# Fitting an antibody Fv to a MoaD/ThiS family protein

This site on a MoaD/ThiS family protein from Xanthomonadaceae poses a mixed chemical problem. Its strands expose greasy side chains next to charged residues and polar loops, so a binder has to cover the former without stranding the latter.

Target: MDRKEDGAAASAPSLADVVVLIPSGLRRFTGQAGSVDVQAETVGQALRLISDQYPLLRTQMFAGDQQLRRFINVFLNSKDIRFLQQEQTPLRPQDVITILPAIAGG

Starting Fv: VH: QVQLQQSGPDVVRPGVSVKISCKGSGYDLTLYNIHWVKQSHAKSLEWIGVIFIIVDPTKYNQKFKGKAAITVDKSSSTAYLELARLTSEDSAIYYCASKDGDGTMAYWGQGTSVTVSS VL: DIVLTQSPATLSVTPGDSVSLSCRASQTISDNLHWYQQKSHESPRLLIKYATTLESGIPSRFSGSGSGTDFTLSINSVETEDFGMYFCQQVNSRPLTFGAGTKLELK

Here is the predicted structure of the unmutated complex.
């Protein structure tokens, strides 16, 4: 599925090697790792893979209904996924996912 | 518009180090990453590595481990490439580059020439 | 590391000619290939992303095709400003790698 903003032709869905960036305030939940390499098809899948690997991070990122907490902002490269397809946003190899908790609930 | 401004050219002797800067502006760069690319005379471009400005982890091409060190100063949005123990093989133009929102390297600095001369 | 082999190394043409530049990957990279132009004393300029998608602001005489291992950049009716180097880049796997380039020059 294409990202809606770039209009690029869709490639067949496939696992992509991507990096997930962990801000300093969350690194105590990832053993101080600042980045985690994962292989995933969508942003949501990538977030769940790291939360399965790091259960303490999962409680910071997700509510009990598997919904991403509202104060967690997620960017694919430089774009907020709220302006893409949210957790269904497809990944391409070497994409960068950034997790940023909101400070002021903005 | 994203802009990447690199430091000026260096002519140095073998065995010393050089540190190249790349200052970003045009402001979503805090979510962008800074890649470094080497271009030897008449040779293809070689990817050195990447640093992520806001969270500062790095990834390196294994070929450049021990030769290159990539760092960032987040307050000035400036990335640095330090090259150690220079030899004539290190003479090249070094570019910084950043991905756009599609994940492609669309923004390039003007390049920094490093010449290692005896 | 994924090796990209570009051919020919040099292509001598007259303005108005149509040309094709080849890039072959050492393993499948799907469509994860970009094309760059680099004129003398300039930084690389993105032309084609993901094998076939023309970057905004790039003239429509440029086009890209291919997937898997064999990729082609085509220039329909070369203009004088098109002379320079053309590089392919794979973004399928780290380390990111580039081809050695094709020089497009005036015959």
């Amino acid at each position: 599925m294409d990202r809606k903003e770039d209009g690029a032709a869709a490639s067949a869905p496939s696992l992509a090697d991507v990096v997930v960036l962990i801000p300093s305030g969350l690194r105590r939940f990832t053993g101080q790792a600042g980045s985690v390499d994962v292989q995933a098809e969508t942003v949501g899948q990538a977030l769940r893979l790291i939360s399965d690997q790091y259960p303490l991070l999962r409680t910071q990122m997700f509510a009990g209904d598997q919904q991403l907490r509202r104060f967690i902002n997620v960017f694919l490269n430089s774009k907020d996924i709220r302006f893409l397809q949210q957790e269904q946003t497809p990944l391409r190899p070497q994409d960068v996912i950034t997790i940023l908790p909101a400070i002021a609930g903005g | 518009q994203v802009q990447l401004q690199q430091s000026g050219p260096d002519v140095v002797r073998p065995g010393v180090s050089v540190k190249i800067s790349c200052k970003g502006s045009g402001y979503d760069l805090t979510l962008y990453n800074i890649h470094w690319v080497k271009q030897s005379h008449a040779k293809s471009l070689e990817w050195i590595g990447v640093i992520f400005i806001i969270v500062d982890p790095t990834k390196y091409n294994q070929k450049f481990k021990g030769k290159a060190a990539i760092t960032v100063d987040k307050s000035s949005s400036t990335a640095y490439l330090e090259l150690a123990r220079l030899t004539s093989e290190d003479s090249a133009i070094y570019y910084c580059a950043s991905k756009d929102g599609d994940g492609t390297m669309a923004y390039w600095g003007q390049g920094t020439s490093v010449t290692v001369s005896s | 590391d994924i090796v990209l082999t570009q051919s020919p190394a040099t292509l001598s043409v007259t303005p108005g000619d149509s040309v094709s530049l080849s890039c072959r990957a050492s393993q499948t990279i799907s469509d994860n290939l970009h094309w760059y132009q680099q004129k003398s004393h300039e930084s690389p300029r993105l032309l084609i992303k993901y094998a076939t998608t023309l970057e905004s602001g790039i003239p429509s005489r440029f086009s890209g095709s291919g997937s898997g291992t064999d990729f082609t950049l085509s220039i329909n009716s070369v203009e004088t400003e098109d002379f320079g180097m053309y590089f392919c880049q794979q973004v399928n796997s780290r380390p990111l790698t580039f081809g050695a380039g094709t020089k497009l020059e005036l015959k």

All structures and outcomes here are computed, with each effect obtained by comparing predicted interfaces, not by experiment. Numbering runs sequentially along each chain. Binder residues are marked VH or VL, and unmarked residues belong to the target. The baseline is the best design so far.

## The VH loops and their VL neighbours

Round 1 is VH p.Asp100Val/p.Gly103Tyr with VL p.Asn92Thr. The original VH pair lies loosely near Asn77, and VL Asn92 grazes Pro93 and Gln94. Swap these in and predicted binding is far weaker. No reliable pose emerges, so contacts cannot explain the loss.

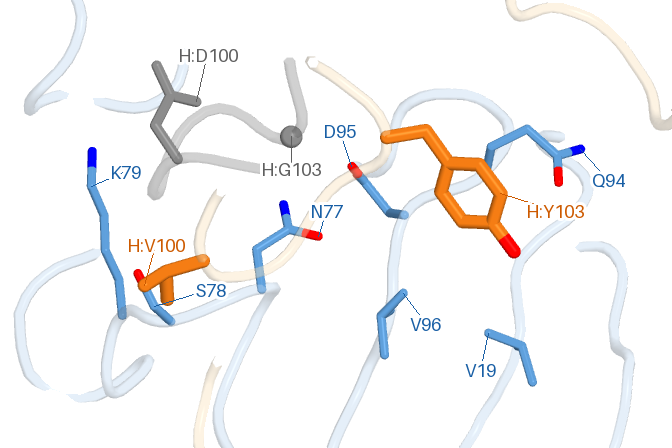
VH p.Asp100Val/p.Gly103Tyr overlaid on the earlier pose near Asn77, Ser78 and Gln94, with old side chains gray, new ones orange and target residues blue. Each close-up shows one of several predicted models, with close polar atoms joined by dashes; a bond that most other predictions lack is treated as absent in the text.

Round 2 is VH p.Val55Phe/p.Pro57Ile/p.Gly101Asp. VH Val55 contacts Leu21, Pro23 and, through its backbone, Arg27; VH Pro57 rests on Gly34 and Ser35; VH Gly101 skims the loop around Ser78. The set is likely highly beneficial for binding, and becomes the baseline. VH Phe55 spreads across Leu21, Ile22, Pro23, Thr98 and Leu100, while VH Ile57 keeps proline's partners. VH Asp101 hydrogen-bonds to Ser78, and VH Asp102 loses its salt bridge to Lys79. Wider hydrophobic burial plausibly helps, though no substitution is isolated.

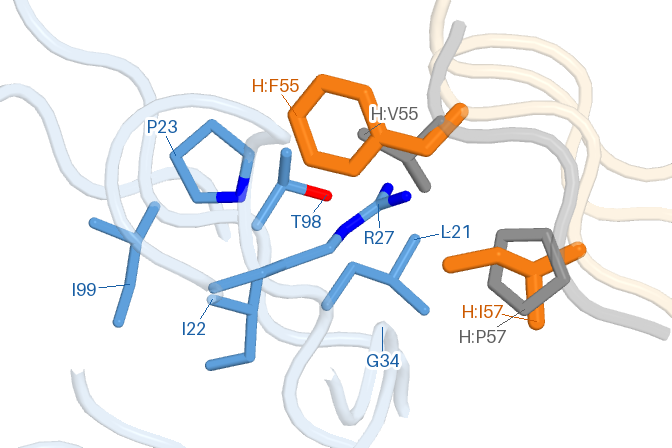
VH p.Val55Phe/p.Pro57Ile beside Leu21, Pro23, Gly34 and Thr98.

Round 3 looks at VH p.Leu31Ile/p.Asp102Gly. VH Leu31 touches Phe75, Ser78 and Thr98, while VH Asp102 has no stable partner. Predicted call: enhanced binding, so both are carried forward. VH Ile31 retains only Ser78, but VH Gly102 makes a backbone-to-backbone hydrogen bond with Gln94. VH Asp100 now settles against Asn77 and hydrogen-bonds to Ser78. Glycine's flexibility may let CDR-H3 seat better.

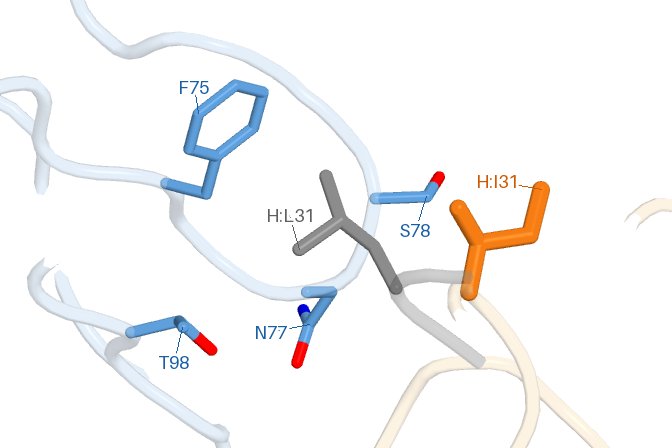
VH p.Leu31Ile near Phe75, Ser78 and Thr98.

Round 4 combines VH p.Gly102Asp with VL p.Asn92Tyr, replacing that Gln94-bonded glycine and an asparagine that brushes Asp17, Pro93 and Gln94. Make the swap and the modelled binder is weaker. VL Tyr92 leans on Pro93, but the glycine's bond and the VH Asp100 bonds to Ser78 vanish, consistent with CDR-H3 needing a small residue here.

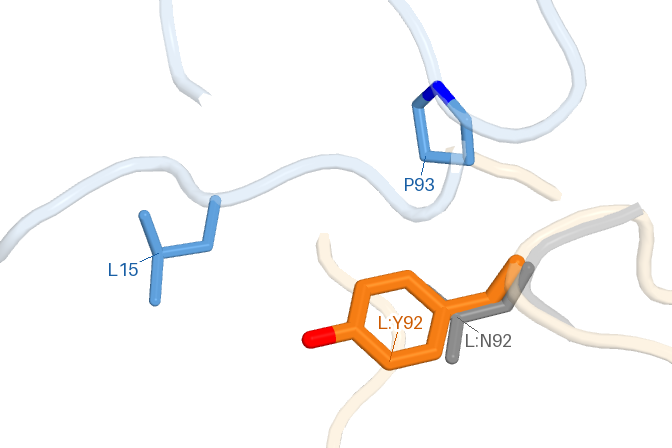
VL p.Asn92Tyr with Leu15 and Pro93.

## The Leu21 patch and the Arg92 loop

Round 5 pairs VH p.Phe55Gly with VL p.Asp31Asn. The phenylalanine covers the patch around Leu21, and the aspartate forms a salt bridge with Arg92. The pair is likely very detrimental to binding. VH Gly55 offers only a backbone bond to Arg27, the bridge disappears and the pose moves. Either lost burial or lost charge pairing could be responsible.

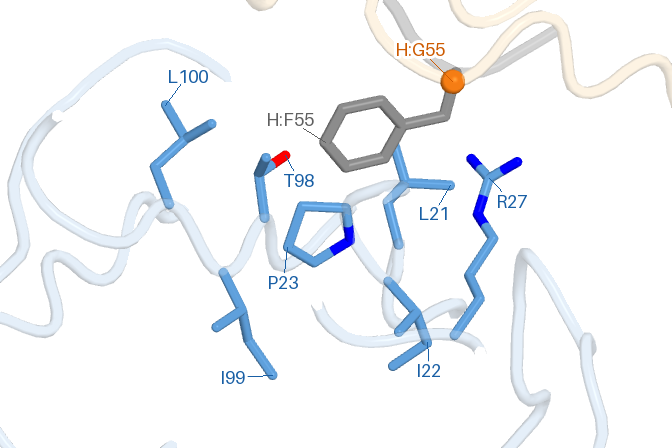
VH p.Phe55Gly beside Leu21, Pro23, Arg27 and Leu100.

Round 6 tests VH p.Phe55Leu with VL p.Thr28Ile/p.Asn32Ser. Besides the patch-covering ring, this replaces VL Thr28, which has no regular contact, and VL Asn32, which bonds to Arg92 and touches Pro93. The prediction is little change in binding, so the baseline stays. VH Leu55 still covers Leu21, Ile22 and Pro23 and adds a backbone bond to Arg27. VL Ser32 keeps only Pro93, and VL Ile28 stays idle. Leucine apparently buries enough.

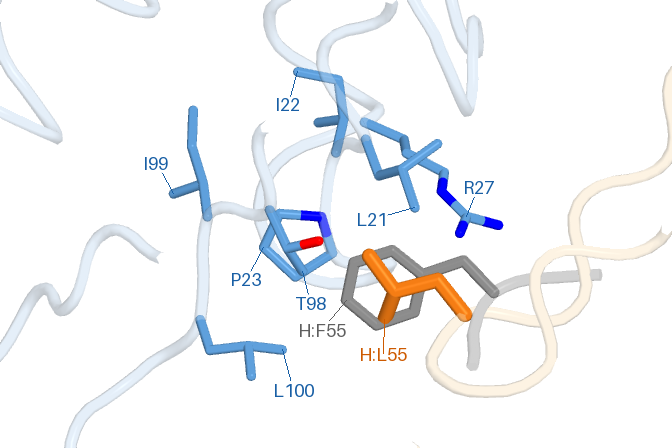
VH p.Phe55Leu beside Leu21, Ile22, Pro23 and Arg27.

Round 7 is VH p.Ile54Leu with VL p.Asn92Thr. The isoleucine sits against Thr98, and the asparagine only skirts Gln94 and its neighbours. With both swapped in, expected binding matches the baseline. VH Leu54 eases off Thr98 while VL Thr92 gains a backbone bond to Gln94. This tolerance suggests that the VH substitutions drove the loss in round 1.

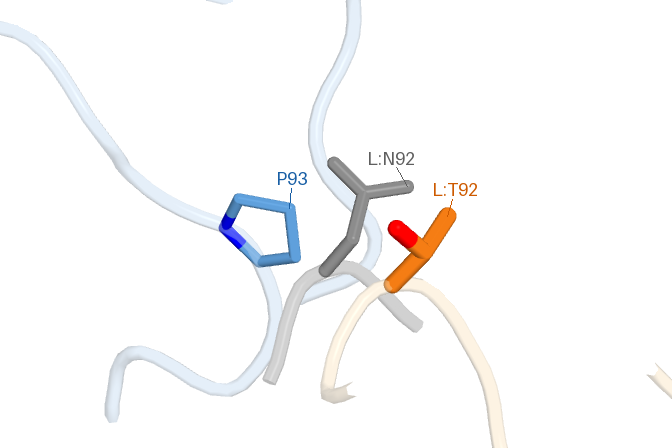
VL p.Asn92Thr next to Pro93.

Round 8 is VL p.Asp31Tyr/p.Asn92Ser/p.Arg94Lys. VL Asp31 and VL Arg94 form salt bridges with Arg92 and Asp37 respectively, while VL Asn92 is loosely engaged. This is likely to harm binding badly. Both bridges go and the Fv shifts, with VL Ser92 and VL Lys94 bonding to Gln94 and VL Tyr31 grazing Ala9. Lysine keeps the charge but may lack arginine's reach.

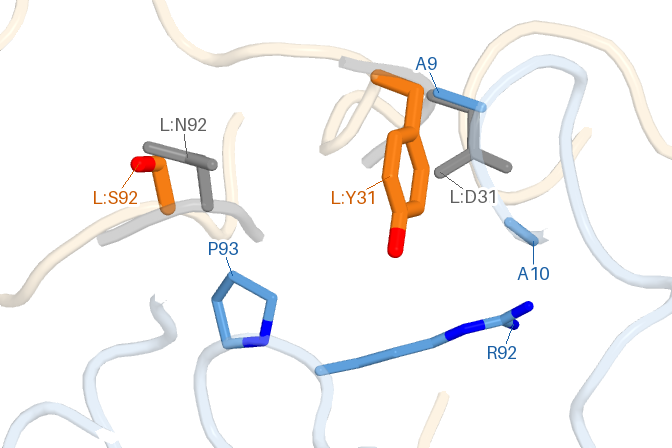
VL p.Asn92Ser/p.Asp31Tyr with Ala9, Arg92 and Pro93.

## CDR-H2 packing and the CDR-H3 turn

Round 9 examines VH p.Phe52Trp/p.Phe55Leu. VH Phe52 lies on Val19, Leu21 and Val96, beside VH Phe55 on the patch. Predicted call: reduced binding. VH Trp52 keeps the same partners, but the pose shifts and VH Asp100 loses its bond to the Ser78 backbone. Since VH Leu55 is tolerated in round 6, tryptophan's bulk is the likelier cause.

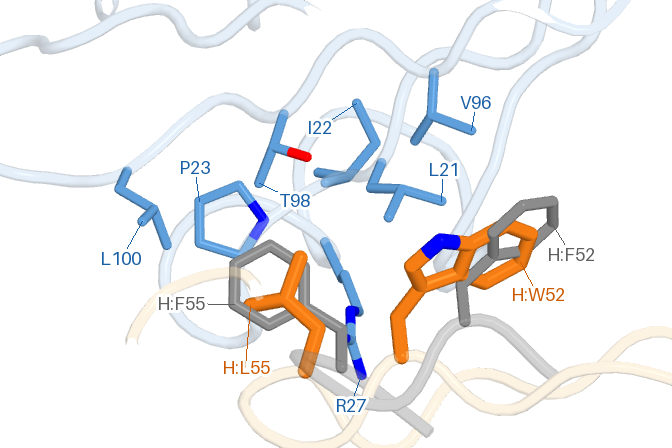
VH p.Phe52Trp/p.Phe55Leu near Leu21, Pro23 and Val96.

Round 10 is VH p.Gly102Leu/p.Gly103Leu. The first glycine bonds to the Gln94 backbone, and the second just reaches that residue. Put leucines there and predicted binding drops sharply. VH Leu102 finds Met1 and VH Leu103 meets Asn77 and Asp95, but the Gln94 backbone bond and the VH Asp100 bonds to Ser78 are lost. This polar stretch probably has no room for them.

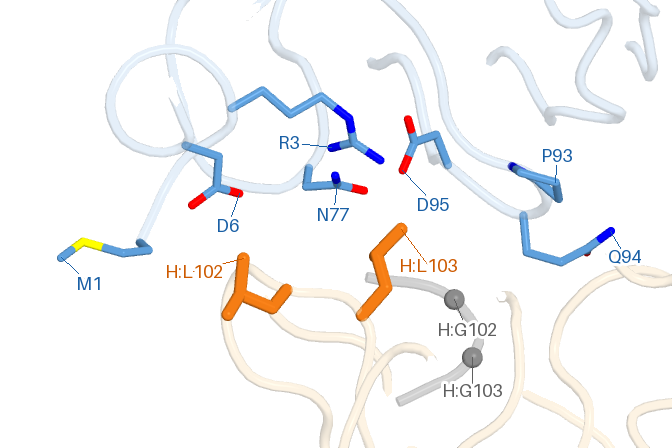
VH p.Gly102Leu/p.Gly103Leu, with the old binder overlaid on the new pose, near Met1, Asn77, Gln94 and Asp95.

Round 11 is VH p.Ile31Leu/p.Phe55Tyr, changing the isoleucine on Ser78 and the ring on the Leu21 patch. It is likely neutral for binding, and is not kept. VH Leu31 regains Phe75 and Thr98, while VH Tyr55 preserves most of the packing and bonds to the Ile99 backbone. The neutral reversal at VH 31 hints that VH Gly102 mattered more in round 3.

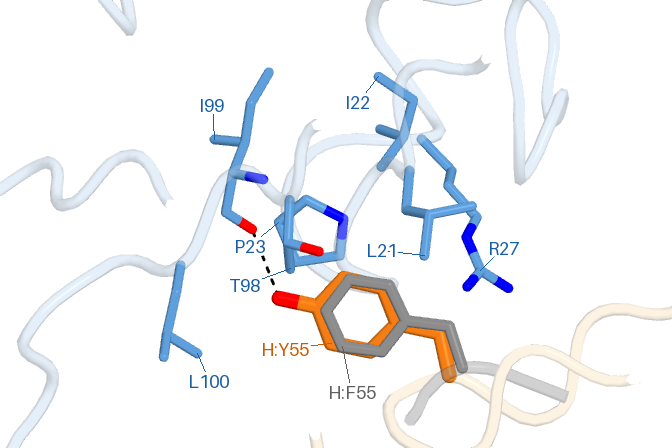
VH p.Phe55Tyr beside Leu21, Pro23, Thr98 and Ile99.

Round 12 looks at VH p.Phe52Ile/p.Phe55Ile with VL p.Val91Tyr. The rings share Leu21, and the valine's backbone bonds to Gln94. The forecast is greatly reduced binding. VH Ile52 loses Val19, and VH Ile55 loses Pro23, Thr98 and Leu100, although VL Tyr91 adds contacts with Arg92 and Pro93. Beta-branched side chains may cover this surface poorly, but the tyrosine could also contribute.

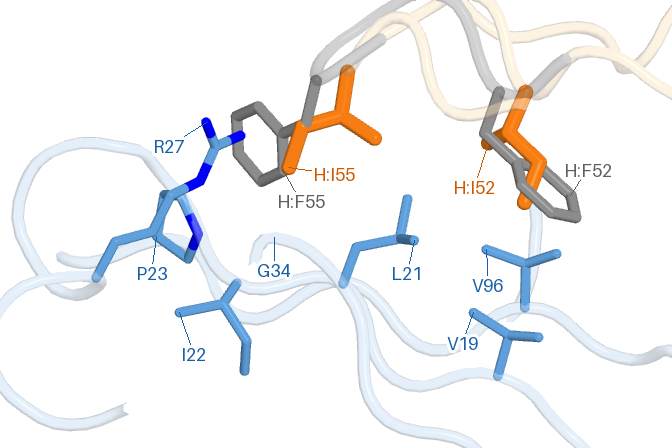
VH p.Phe52Ile/p.Phe55Ile near Val19, Leu21, Pro23 and Val96.

Round 13 joins VH p.Phe52Gly/p.Asp101Asn to VL p.Asn92Asp. VH Phe52 covers Val19, Leu21 and Val96, whereas the other two now make only glancing contacts near Gln94. Swap them in and the computed binder is much weaker. No trustworthy pose remains to inspect, though stripping away the ring is a reasonable suspect.

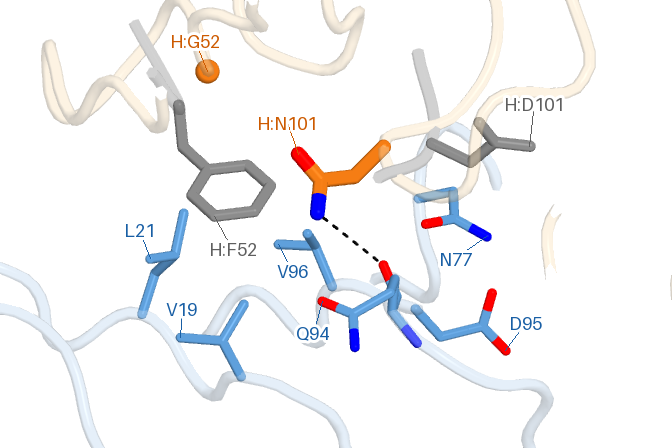
VH p.Phe52Gly/p.Asp101Asn with Val19, Leu21, Gln94 and Val96.

## Charged partners and CDR-L3

Round 14 is VH p.Phe55Asp with VL p.Tyr50Glu, replacing rings that rest on the Leu21 patch and on Arg92 respectively. This is likely strongly detrimental to binding. In a shifted pose, VH Asp55 forms a salt bridge with Arg27, and VL Glu50 pairs with Arg3 and Arg92. Exposed ion pairs probably cannot repay the lost hydrophobic burial.

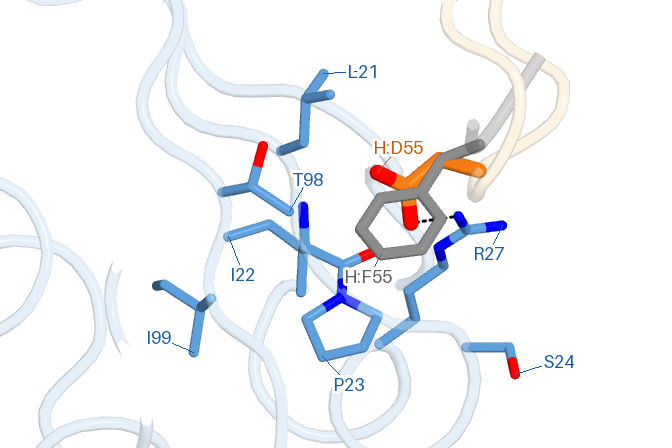
VH p.Phe55Asp beside Leu21, Pro23 and Arg27.

Round 15 tests VL p.Val91Thr/p.Leu96His. Both original residues engage Gln94, valine by a backbone bond and leucine by packing. Predicted call: far weaker binding. VL His96 still touches Gln94, but VL Thr91 loses the bond, the pose moves and VH Asp100 releases Ser78. Added polarity may disturb how the loops fit around Gln94.

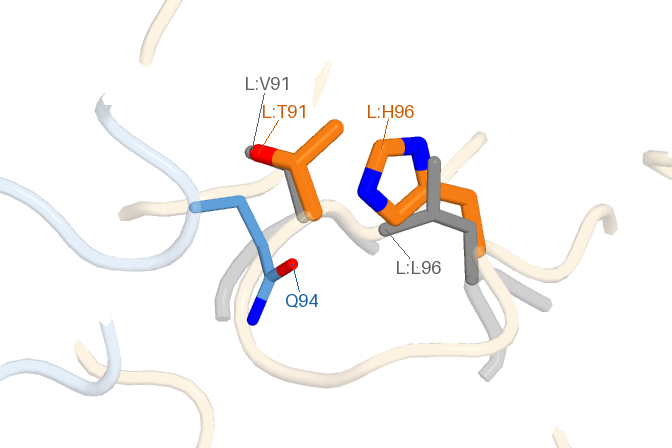
VL p.Val91Thr/p.Leu96His around Gln94.

Round 16 combines VH p.Ile57His with VL p.Ser93His/p.Arg94Gln. The isoleucine touches Leu21 and Gly34, the serine grazes Asp17 and Gln94, and the arginine pairs with Asp37. Swap all three and expected binding falls steeply. The replacements hydrogen-bond to Ser35, Asp17 and Gln94 respectively, in a displaced pose. That seemingly fails to offset losing the salt bridge and the Leu21 contact.

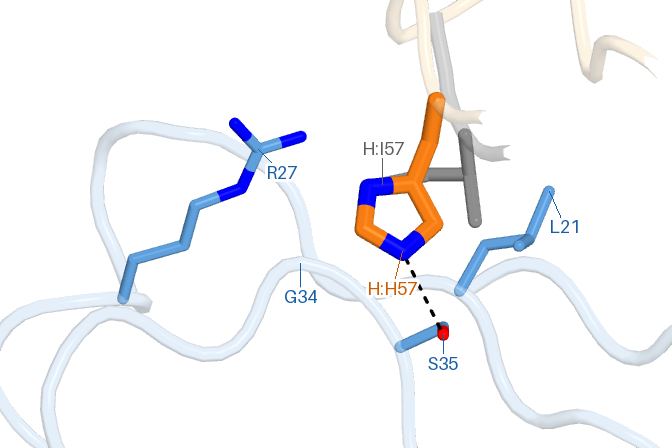
VH p.Ile57His near Leu21, Gly34 and Ser35.

Round 17 is VL p.Ser93Lys/p.Arg94Asn, again changing the serine near Asp17 and the arginine paired with Asp37. The pair is likely detrimental to binding. Neither newcomer makes firm contact, and the pose shifts. A positive charge one position along apparently cannot stand in for the arginine.

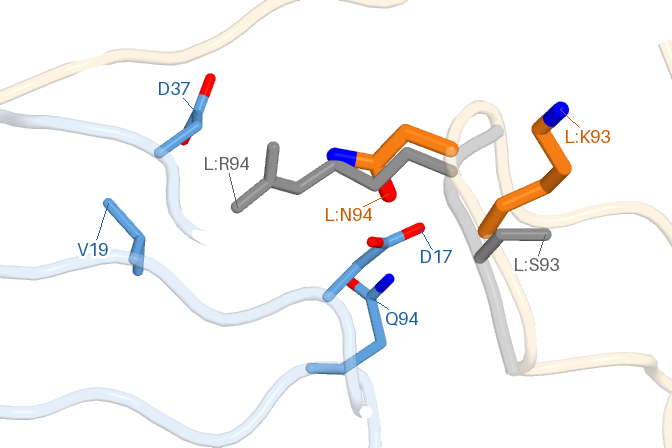
VL p.Ser93Lys/p.Arg94Asn with Asp17, Asp37 and Gln94.

Round 18 looks at VH p.Gly102Asp with VL p.Arg94Asp, replacing the glycine bonded to Gln94 and the arginine bridged to Asp37. The prediction is a large loss of binding. Both interactions disappear, and the aspartates make only marginal contacts. Repulsion from Asp37 may add to the cost of replacing the glycine.

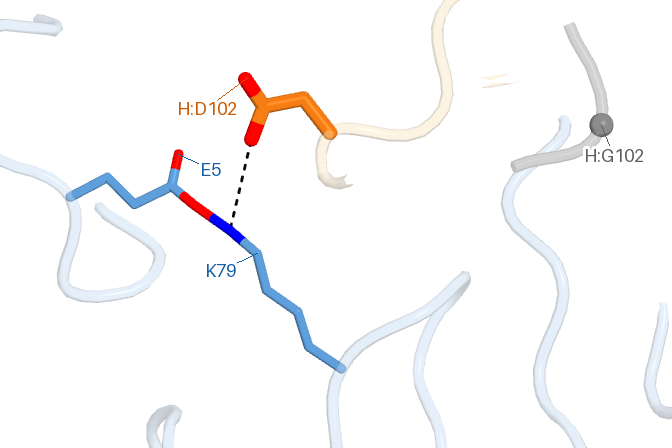
VH p.Gly102Asp, with the old binder overlaid on the new pose, near Glu5 and Lys79.

## What this target wants from a binder

The best design is the round 3 baseline, VH p.Leu31Ile/p.Val55Phe/p.Pro57Ile/p.Gly101Asp/p.Asp102Gly with VL unchanged. It has a confidently modelled interface and is predicted to bind far better than the start.

Final Fv: VH: QVQLQQSGPDVVRPGVSVKISCKGSGYDLTIYNIHWVKQSHAKSLEWIGVIFIIFDITKYNQKFKGKAAITVDKSSSTAYLELARLTSEDSAIYYCASKDDGGTMAYWGQGTSVTVSS VL: DIVLTQSPATLSVTPGDSVSLSCRASQTISDNLHWYQQKSHESPRLLIKYATTLESGIPSRFSGSGSGTDFTLSINSVETEDFGMYFCQQVNSRPLTFGAGTKLELK

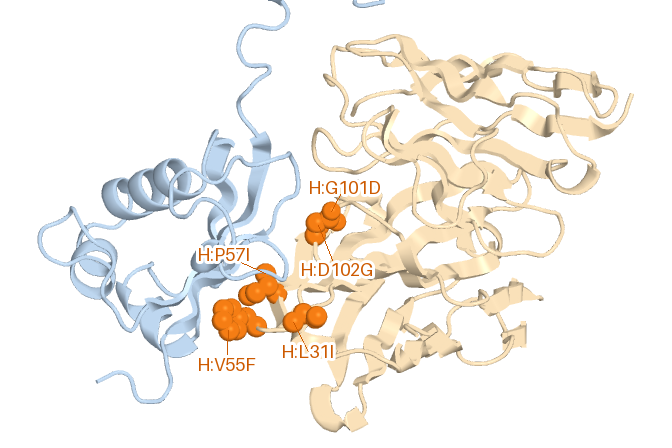
The final complex, with the target pale blue, the binder pale orange and side chains that differ from the start as orange spheres.

The predictions favor hydrophobic cover around Leu21: phenylalanine at VH 52, phenylalanine at VH 55 (tyrosine or leucine also appears acceptable), and isoleucine alongside at VH 57. In CDR-H3 they favor glycines at VH 102 and 103, with VH Asp100 bonded to Ser78, a contact that weakens in every modelled loss that yields a pose.

The preferred charge pairs are VL Asp31 with Arg92, and VL Arg94 and VH Lys59 with Asp37. VL Tyr50 rests on Arg92, while VL Val91 and VL Leu96 hold Gln94. Conservative changes look tolerable at VH 31, VH 54 and VL 92.

Most substitutions are tested in groups, so individual assignments remain inferences. On that footing, the predictions argue against enlarging the CDR-H3 glycines, resizing VH Phe52, putting glycine or charge on the hydrophobic patch, and giving up the existing salt bridges for new hydrogen bonds.